User: What surface does this minibinder cover on the DUF4259 domain-containing protein from Brevundimonas?

Target: MMGTWGLAAFENDDAVDLGYEIEEGGWTVATRAMAKVILKFGYLEAPDSQRGVAAATLVAAKRRPDVVDLSPEVAILRDLLPPPPPFSAQLARLTLNRVMRRSELQELWAESPELDEWRAETSKGLQAL

Starting binder: SGELARALRALGREIRPEFAELVRRDSREELERKLREVDEGLAKIAAGLPARPGSDAEENRFYEVVHKAERVVLLRALAAL

This is the structural model for those sequences.
Amino acid sequence: MMGTWGLAAFENDDAVDLGYEIEEGGWTVATRAMAKVILKFGYLEAPDSQRGVAAATLVAAKRRPDVVDLSPEVAILRDLLPPPPPFSAQLARLTLNRVMRRSELQELWAESPELDEWRAETSKGLQAL
Amino acid sequence: SGELARALRALGREIRPEFAELVRRDSREELERKLREVDEGLAKIAAGLPARPGSDAEENRFYEVVHKAERVVLLRALAAL
């Protein structure tokens, strides 16, 4: 997968870009990324899927930093952010499930030997929510 | 619980402006298609069926809130045409 170097939520270009956007705009940016996944009619493309997973994983990491691993830069962002809106855990759970169940991102990982590992890594977020 | 109910209400309020922006440039045909899909989702929830593939009952509660918010937005957008 182009612009992806690992299984973790922030180990891709779309997620890194979102991290910078969240640094500037806060939880509103993360909420919009997750909402875009949940509100998508039709085919959910990989860039939106990656941004949704990143936002949801950041919510999960804010709740349970001991369960969800982040790169040092993203961990600093997590620690600087205020508590997320009260709906965030529920929205994040919907987002992760939607992406893992049916998305272009899931299909791309399914073409590789790493699908199960990707699901396991992403599910750490679900465990924290 | 009280916290869940508050979270559901807050989600509903957040979804409406986000969805309004997403459909701002939709044609009548696109809005009508989305409205049919929303109504199908609400009907599935009412029947105890998954709102989306693999959804459980808890997810359905949140999808109900999402779909009701979407419906309000779609009806308003259609009325404005």

Advisor: Its three helices cover a hydrophobic patch formed by the target's I38, L39, F41, F87, L91 and L94, bordered by R32, R93 and R101. All structures and effects on binding here come from computation, with nothing measured. Each variant is compared with the reference, the best design so far.

User: What do L4Q and E14N do in helix 1?

Advisor: The predicted effect is positive, and both enter the reference. Binder position 4 loses a marginal contact with target Q90, while N14 keeps target F87 but leaves T31. These losses don't explain the gain.

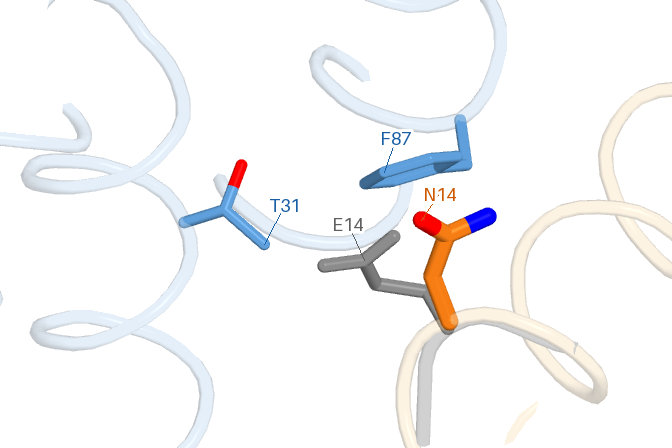
E14N beside target T31 and F87, with the old side chain gray, the new one orange and target residues blue. These views use one predicted model apiece and draw its polar contacts as dashes; a bond that most other predictions lack is treated as absent in the text.

User: And E18W with F19V?

Advisor: The predicted effect is strongly negative. Binder E18 pairs with target R32, and F19 rests against target L39 and F41. Tryptophan removes the charge and valine shortens the reach, but the variant cannot be placed reliably.

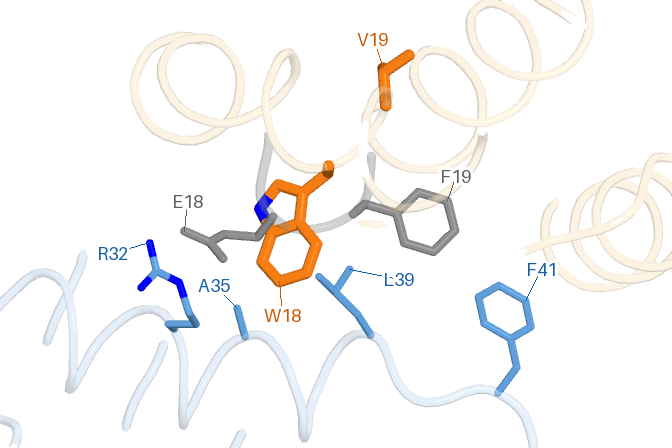
E18W and F19V on the reference pose, with target R32, A35, L39 and F41.

User: What about E18A, L22V and G54Q?

Advisor: Sharply negative in the prediction. A18 cannot form the salt bridge to target R32, and V22 loses target K36 and L39. Loop position 54 trades its backbone hydrogen bond to target R101 for packing. Any of these could contribute.

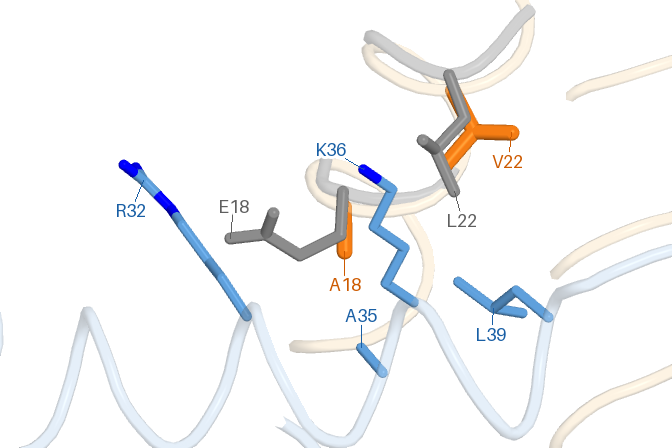
E18A and L22V near target R32, A35, K36 and L39.

User: How do F19I, E59M and F62L fare?

Advisor: They have a large negative predicted effect, and no dependable pose emerges. Binder E59 hydrogen-bonds to target N97 and pairs with R101. Methionine cannot replace that chemistry, though the two lost aromatic rings may also matter.

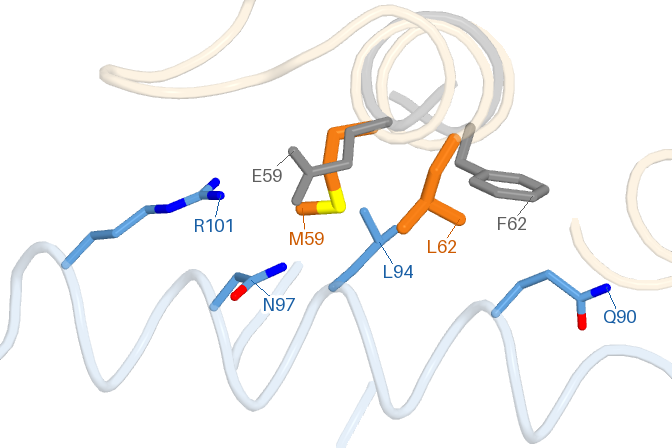
E59M and F62L on the reference pose, with target Q90, L94, N97 and R101.

User: L11P with E70D?

Advisor: The prediction is strongly negative, with the binder's placement uncertain. Proline probably disrupts helix 1 where L11 meets target F87, and aspartate shortens a side chain lying against target L39 and F41.

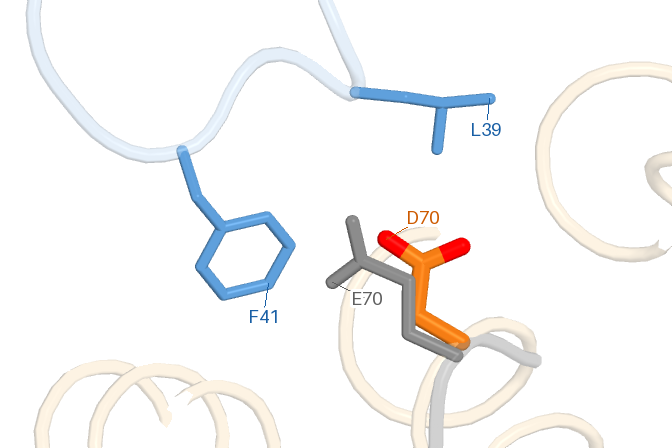
E70D on the reference pose, with target L39 and F41.

User: What happens with F19V and F62D?

Advisor: This pair has a positive predicted effect and is carried forward. V19 keeps target L39 but loses F41. D62 still lies against target Q90 and L94 and adds a hydrogen bond to Q90, which may suit this polar edge. Since V19 is tolerated here, E18W looks the likelier cause of its earlier setback.

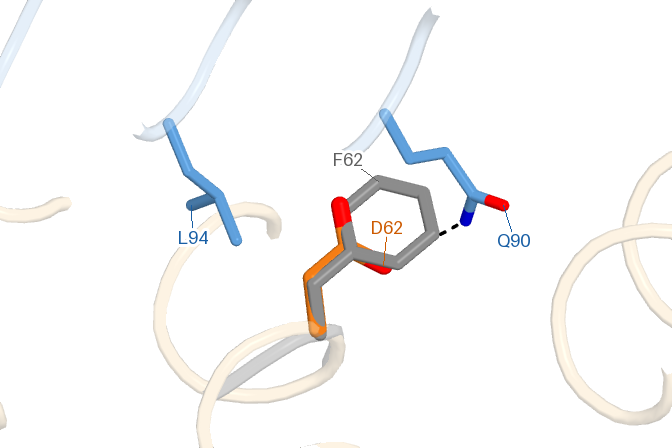
F62D beside target Q90 and L94.

User: And A10I with E18Q?

Advisor: The predicted effect is negative. I10 retains target F87, but the pose differs: neutral Q18 leaves target R32 for L39, K40 and F41, hydrogen-bonding to the F41 backbone. Those contacts may not repay the lost salt bridge.

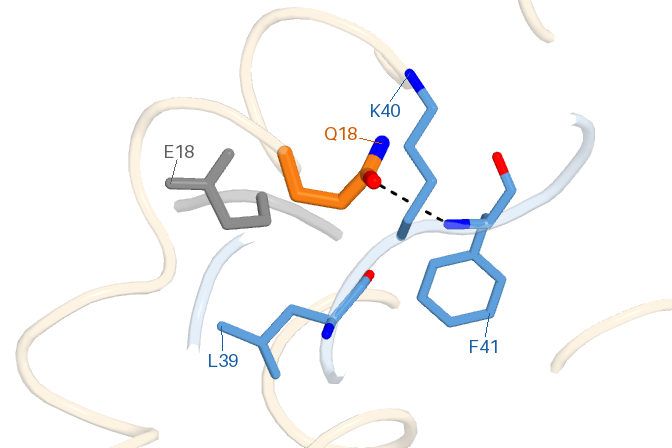
E18Q near target L39, K40 and F41, with the old binder overlaid on the new pose.

User: What do N14F and H67Y change?

Advisor: The prediction is about neutral, so the reference stays. In a different pose, F14 meets target T31, R32 and A35 instead of F87. Binder position 67 makes no lasting contact either way.

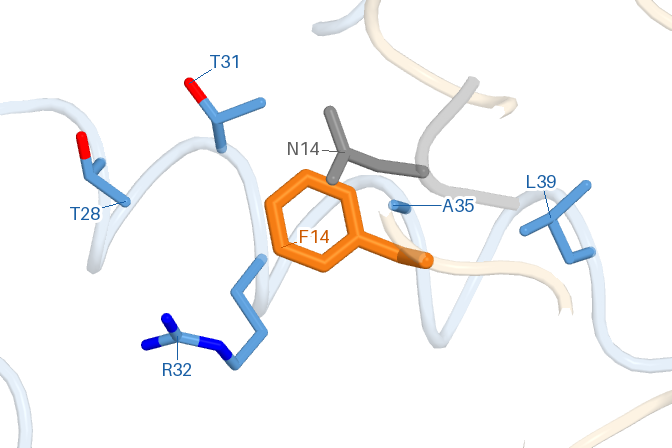
N14F in the new pose, with target T28, T31, R32, A35 and L39.

User: L11Y, E59D and D62V?

Advisor: Together their predicted effect is strongly negative. The binder shifts, and Y11 adds target A35 to F87 and L91. However, the shorter D59 loses target N97 and R101, and V62 loses the hydrogen bond to target Q90.

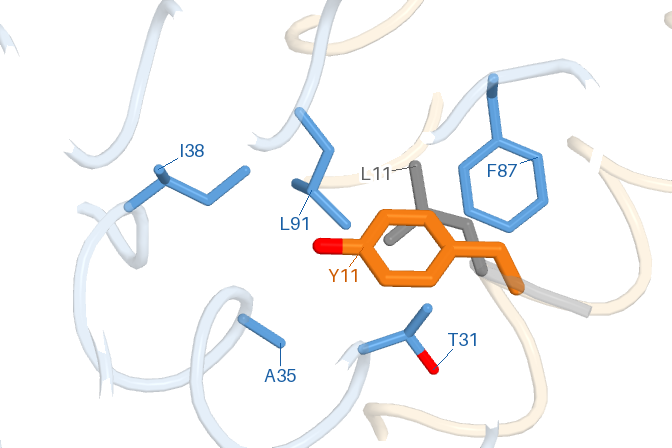
L11Y in the new pose, with target T31, A35, I38, F87 and L91.

User: How about P53I, S55T and E59D?

Advisor: A large negative effect is predicted, without a trustworthy pose. In the reference, loop residue P53 contacts target R102, while S55 grazes target R101. Altering that loop while shortening E59 may disturb the hold on this basic edge.

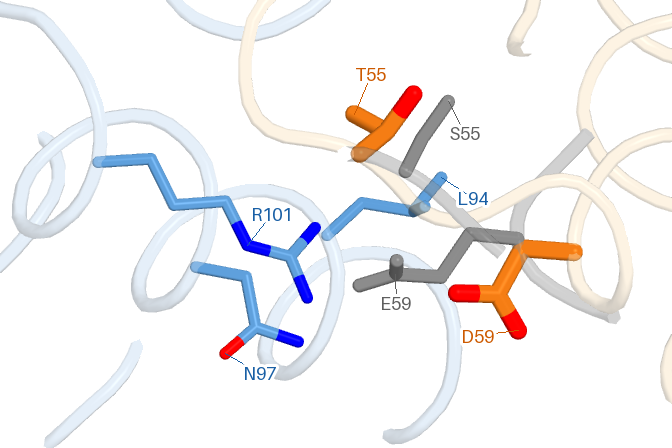
E59D and S55T on the reference pose, with target L94, N97 and R101.

User: What of A7I and L22I?

Advisor: Their predicted effect is sharply negative. I7 settles against target F87 and Q90, where alanine only brushes Q90, and position 22 moves from target L39 to F41. Binder L11 and N14 both lose target F87, suggesting that added bulk displaces helix 1.

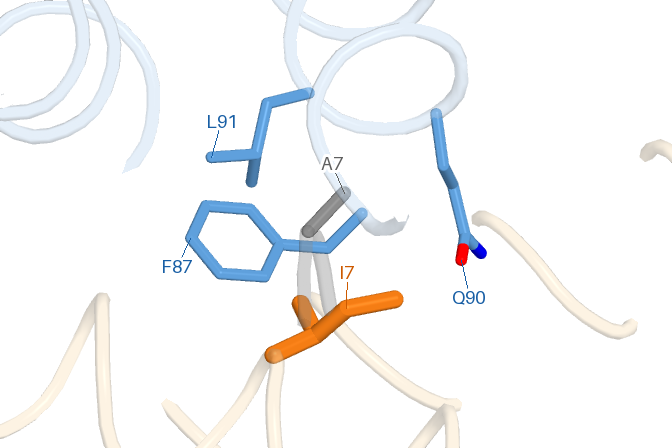
A7I in the new pose, with target F87, Q90 and L91.

User: And N14F, E37V and Y63I?

Advisor: The predicted effect is positive, making this the reference. Where N14 touches only target F87, F14 spans T31, A35, F87 and L91, plausibly burying more hydrophobic surface. V37 keeps target F41, and I63 keeps target L94. Binder R52 loses a hydrogen bond to the target's I38 backbone but escapes the like charge of R98. N14F was neutral alongside H67Y, so it cannot take sole credit.

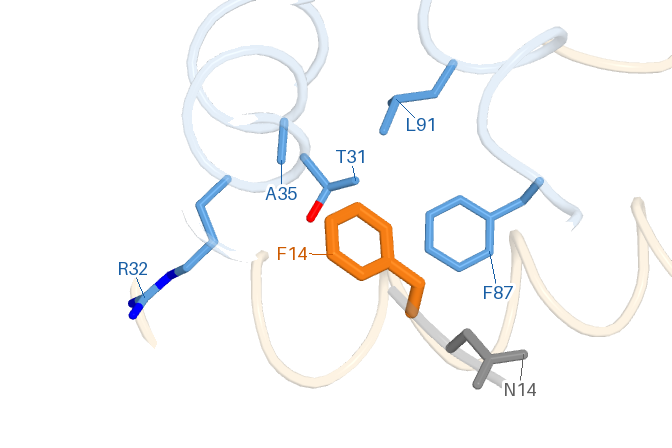
N14F among target T31, R32, A35, F87 and L91.

User: What follows from P53W and D62R?

Advisor: A strongly negative prediction, with no reliable placement. In the reference, D62 now pairs with target R93, so arginine there probably brings repulsion. Replacing P53 may also disturb its backbone hydrogen bond to target R101.

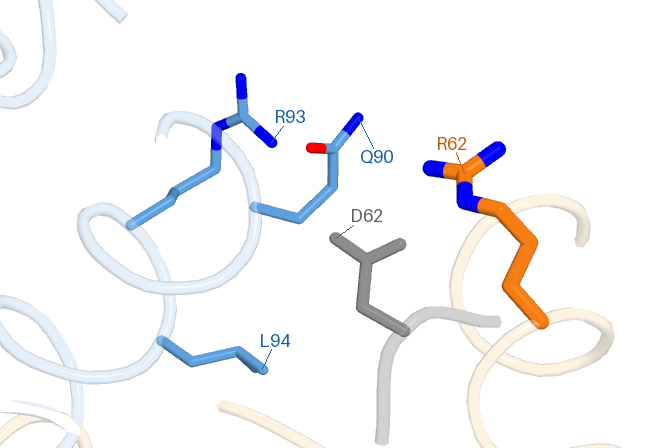
D62R on the reference pose, with target Q90, R93 and L94.

User: A10K, E58D and D62F?

Advisor: These are also strongly negative in the prediction, and the pose is uncertain. F62 cannot keep the salt bridge to target R93. Yet the starting binder accommodates F62, so the mutations at lightly engaged A10 and E58 may share responsibility.

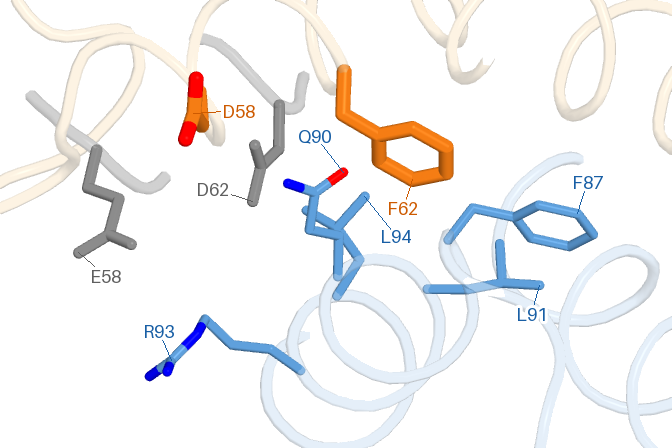
D62F and E58D near target F87, Q90, L91, R93 and L94.

User: How do A7L, F14W and I63Y compare?

Advisor: The predicted effect is large and negative. As the pose shifts, position 7 moves from target P86 to F87 and Q90, W14 reaches only target T28 and T31, and Y63 loses target L94. The larger side chains may fit this surface poorly.

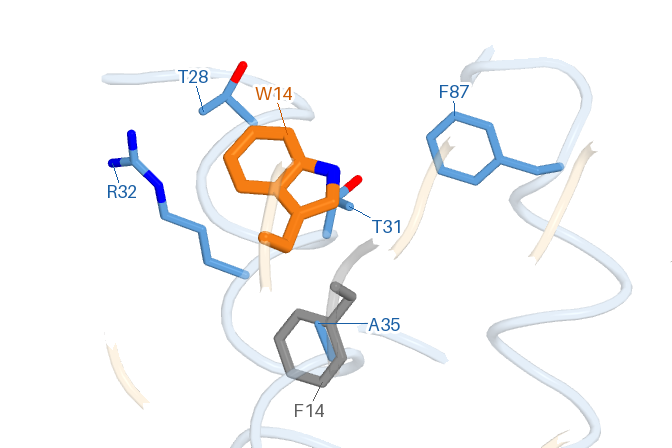
F14W in the new pose, with target T28, T31, R32, A35 and F87.

User: What about A10D with R33L?

Advisor: Essentially no change is predicted, and neither is kept. D10 sits closer against target F87, L33 gives up a faint contact with target F41, and binder V66 loses target I38.

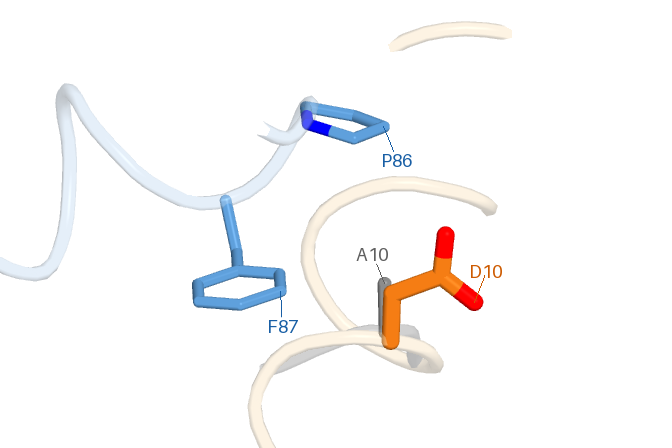
A10D beside target P86 and F87.

User: And V37W with D62L?

Advisor: The predicted effect is roughly neutral, leaving the reference in place. W37 keeps target F41. L62 retains target Q90 and L94 without the R93 salt bridge, so that bridge seems dispensable, unless W37 compensates.

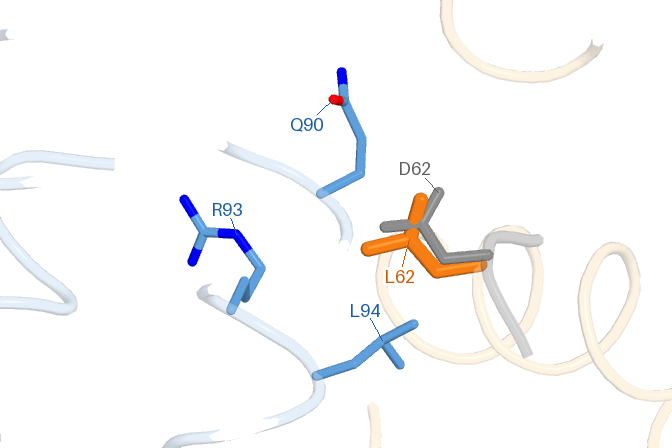
D62L beside target Q90, R93 and L94.

User: E18K and D62A?

Advisor: The prediction is sharply negative. The binder shifts, with K18 leaving target R32 for L39 and F41, consistent with charge repulsion. A62 only grazes target L94, and binder L11 and F14 both lose target F87.

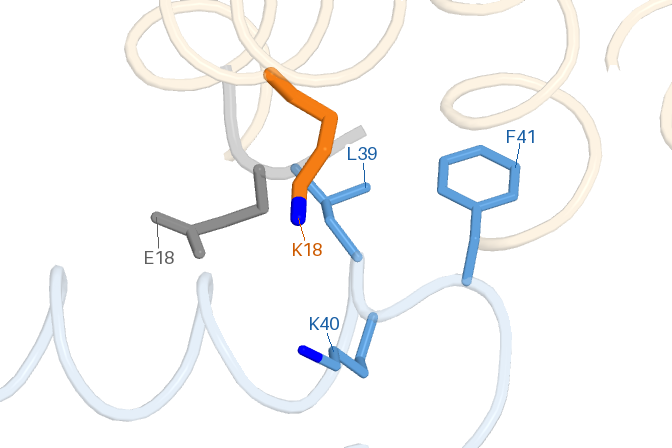
E18K in the new pose, with target L39, K40 and F41.

User: What do F14G, I15V and E59D do?

Advisor: Their predicted effect is strongly negative. In a shifted pose, G14 loses target T31, F87 and L91, V15 hardly reaches target L39, and D59 has no stable partner. Glycine may also loosen helix 1.

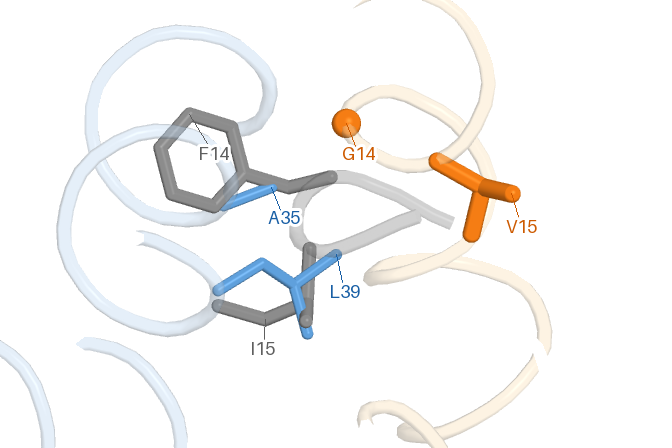
F14G and I15V in the new pose, with target A35 and L39.

User: Which design ranks best overall?

Advisor: The one carrying L4Q, E14F, F19V, E37V, F62D and Y63I relative to the start. It is predicted to be far better than the starting binder, with a confidently modelled interface.

Its sequence: SGEQARALRALGRFIRPEVAELVRRDSREELERKLRVVDEGLAKIAAGLPARPGSDAEENRDIEVVHKAERVVLLRALAAL

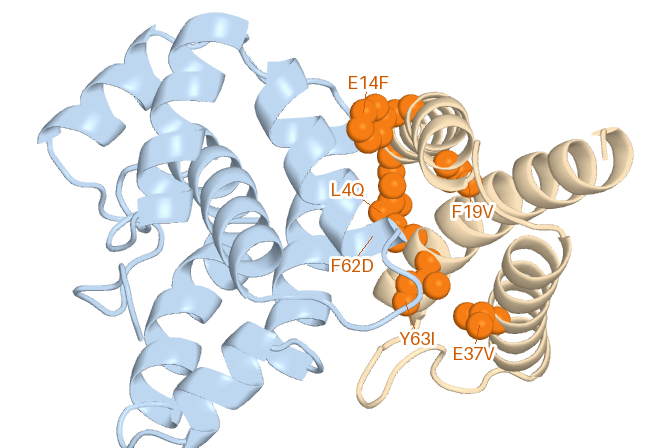
The whole complex, with the target pale blue, the binder pale orange and side chains that differ from the start as orange spheres.

User: What does this target want from a binder?

Advisor: The predictions favor a hydrophobic center with acidic edges, though the mutations come in groups, so individual roles are inferred. Binder L11 and F14 cover target F87 and L91, and I63 covers target L94. Binder I15, V19, L22, V37, V38 and V66 supply aliphatic packing around target I38, L39 and F41.

At the edges, they favor glutamate at binder position 18 for target R32, and at 59 for target N97 and R101. Every variant replacing either fares worse, even with aspartate at 59, suggesting that reach matters alongside charge. Binder position 62 is more flexible, accepting aspartate or leucine against target Q90 and L94.

The predictions argue against positive charges at binder positions 18 and 62, proline or glycine on the contact face of helix 1, extra bulk at 7, and replacing P53 in the loop.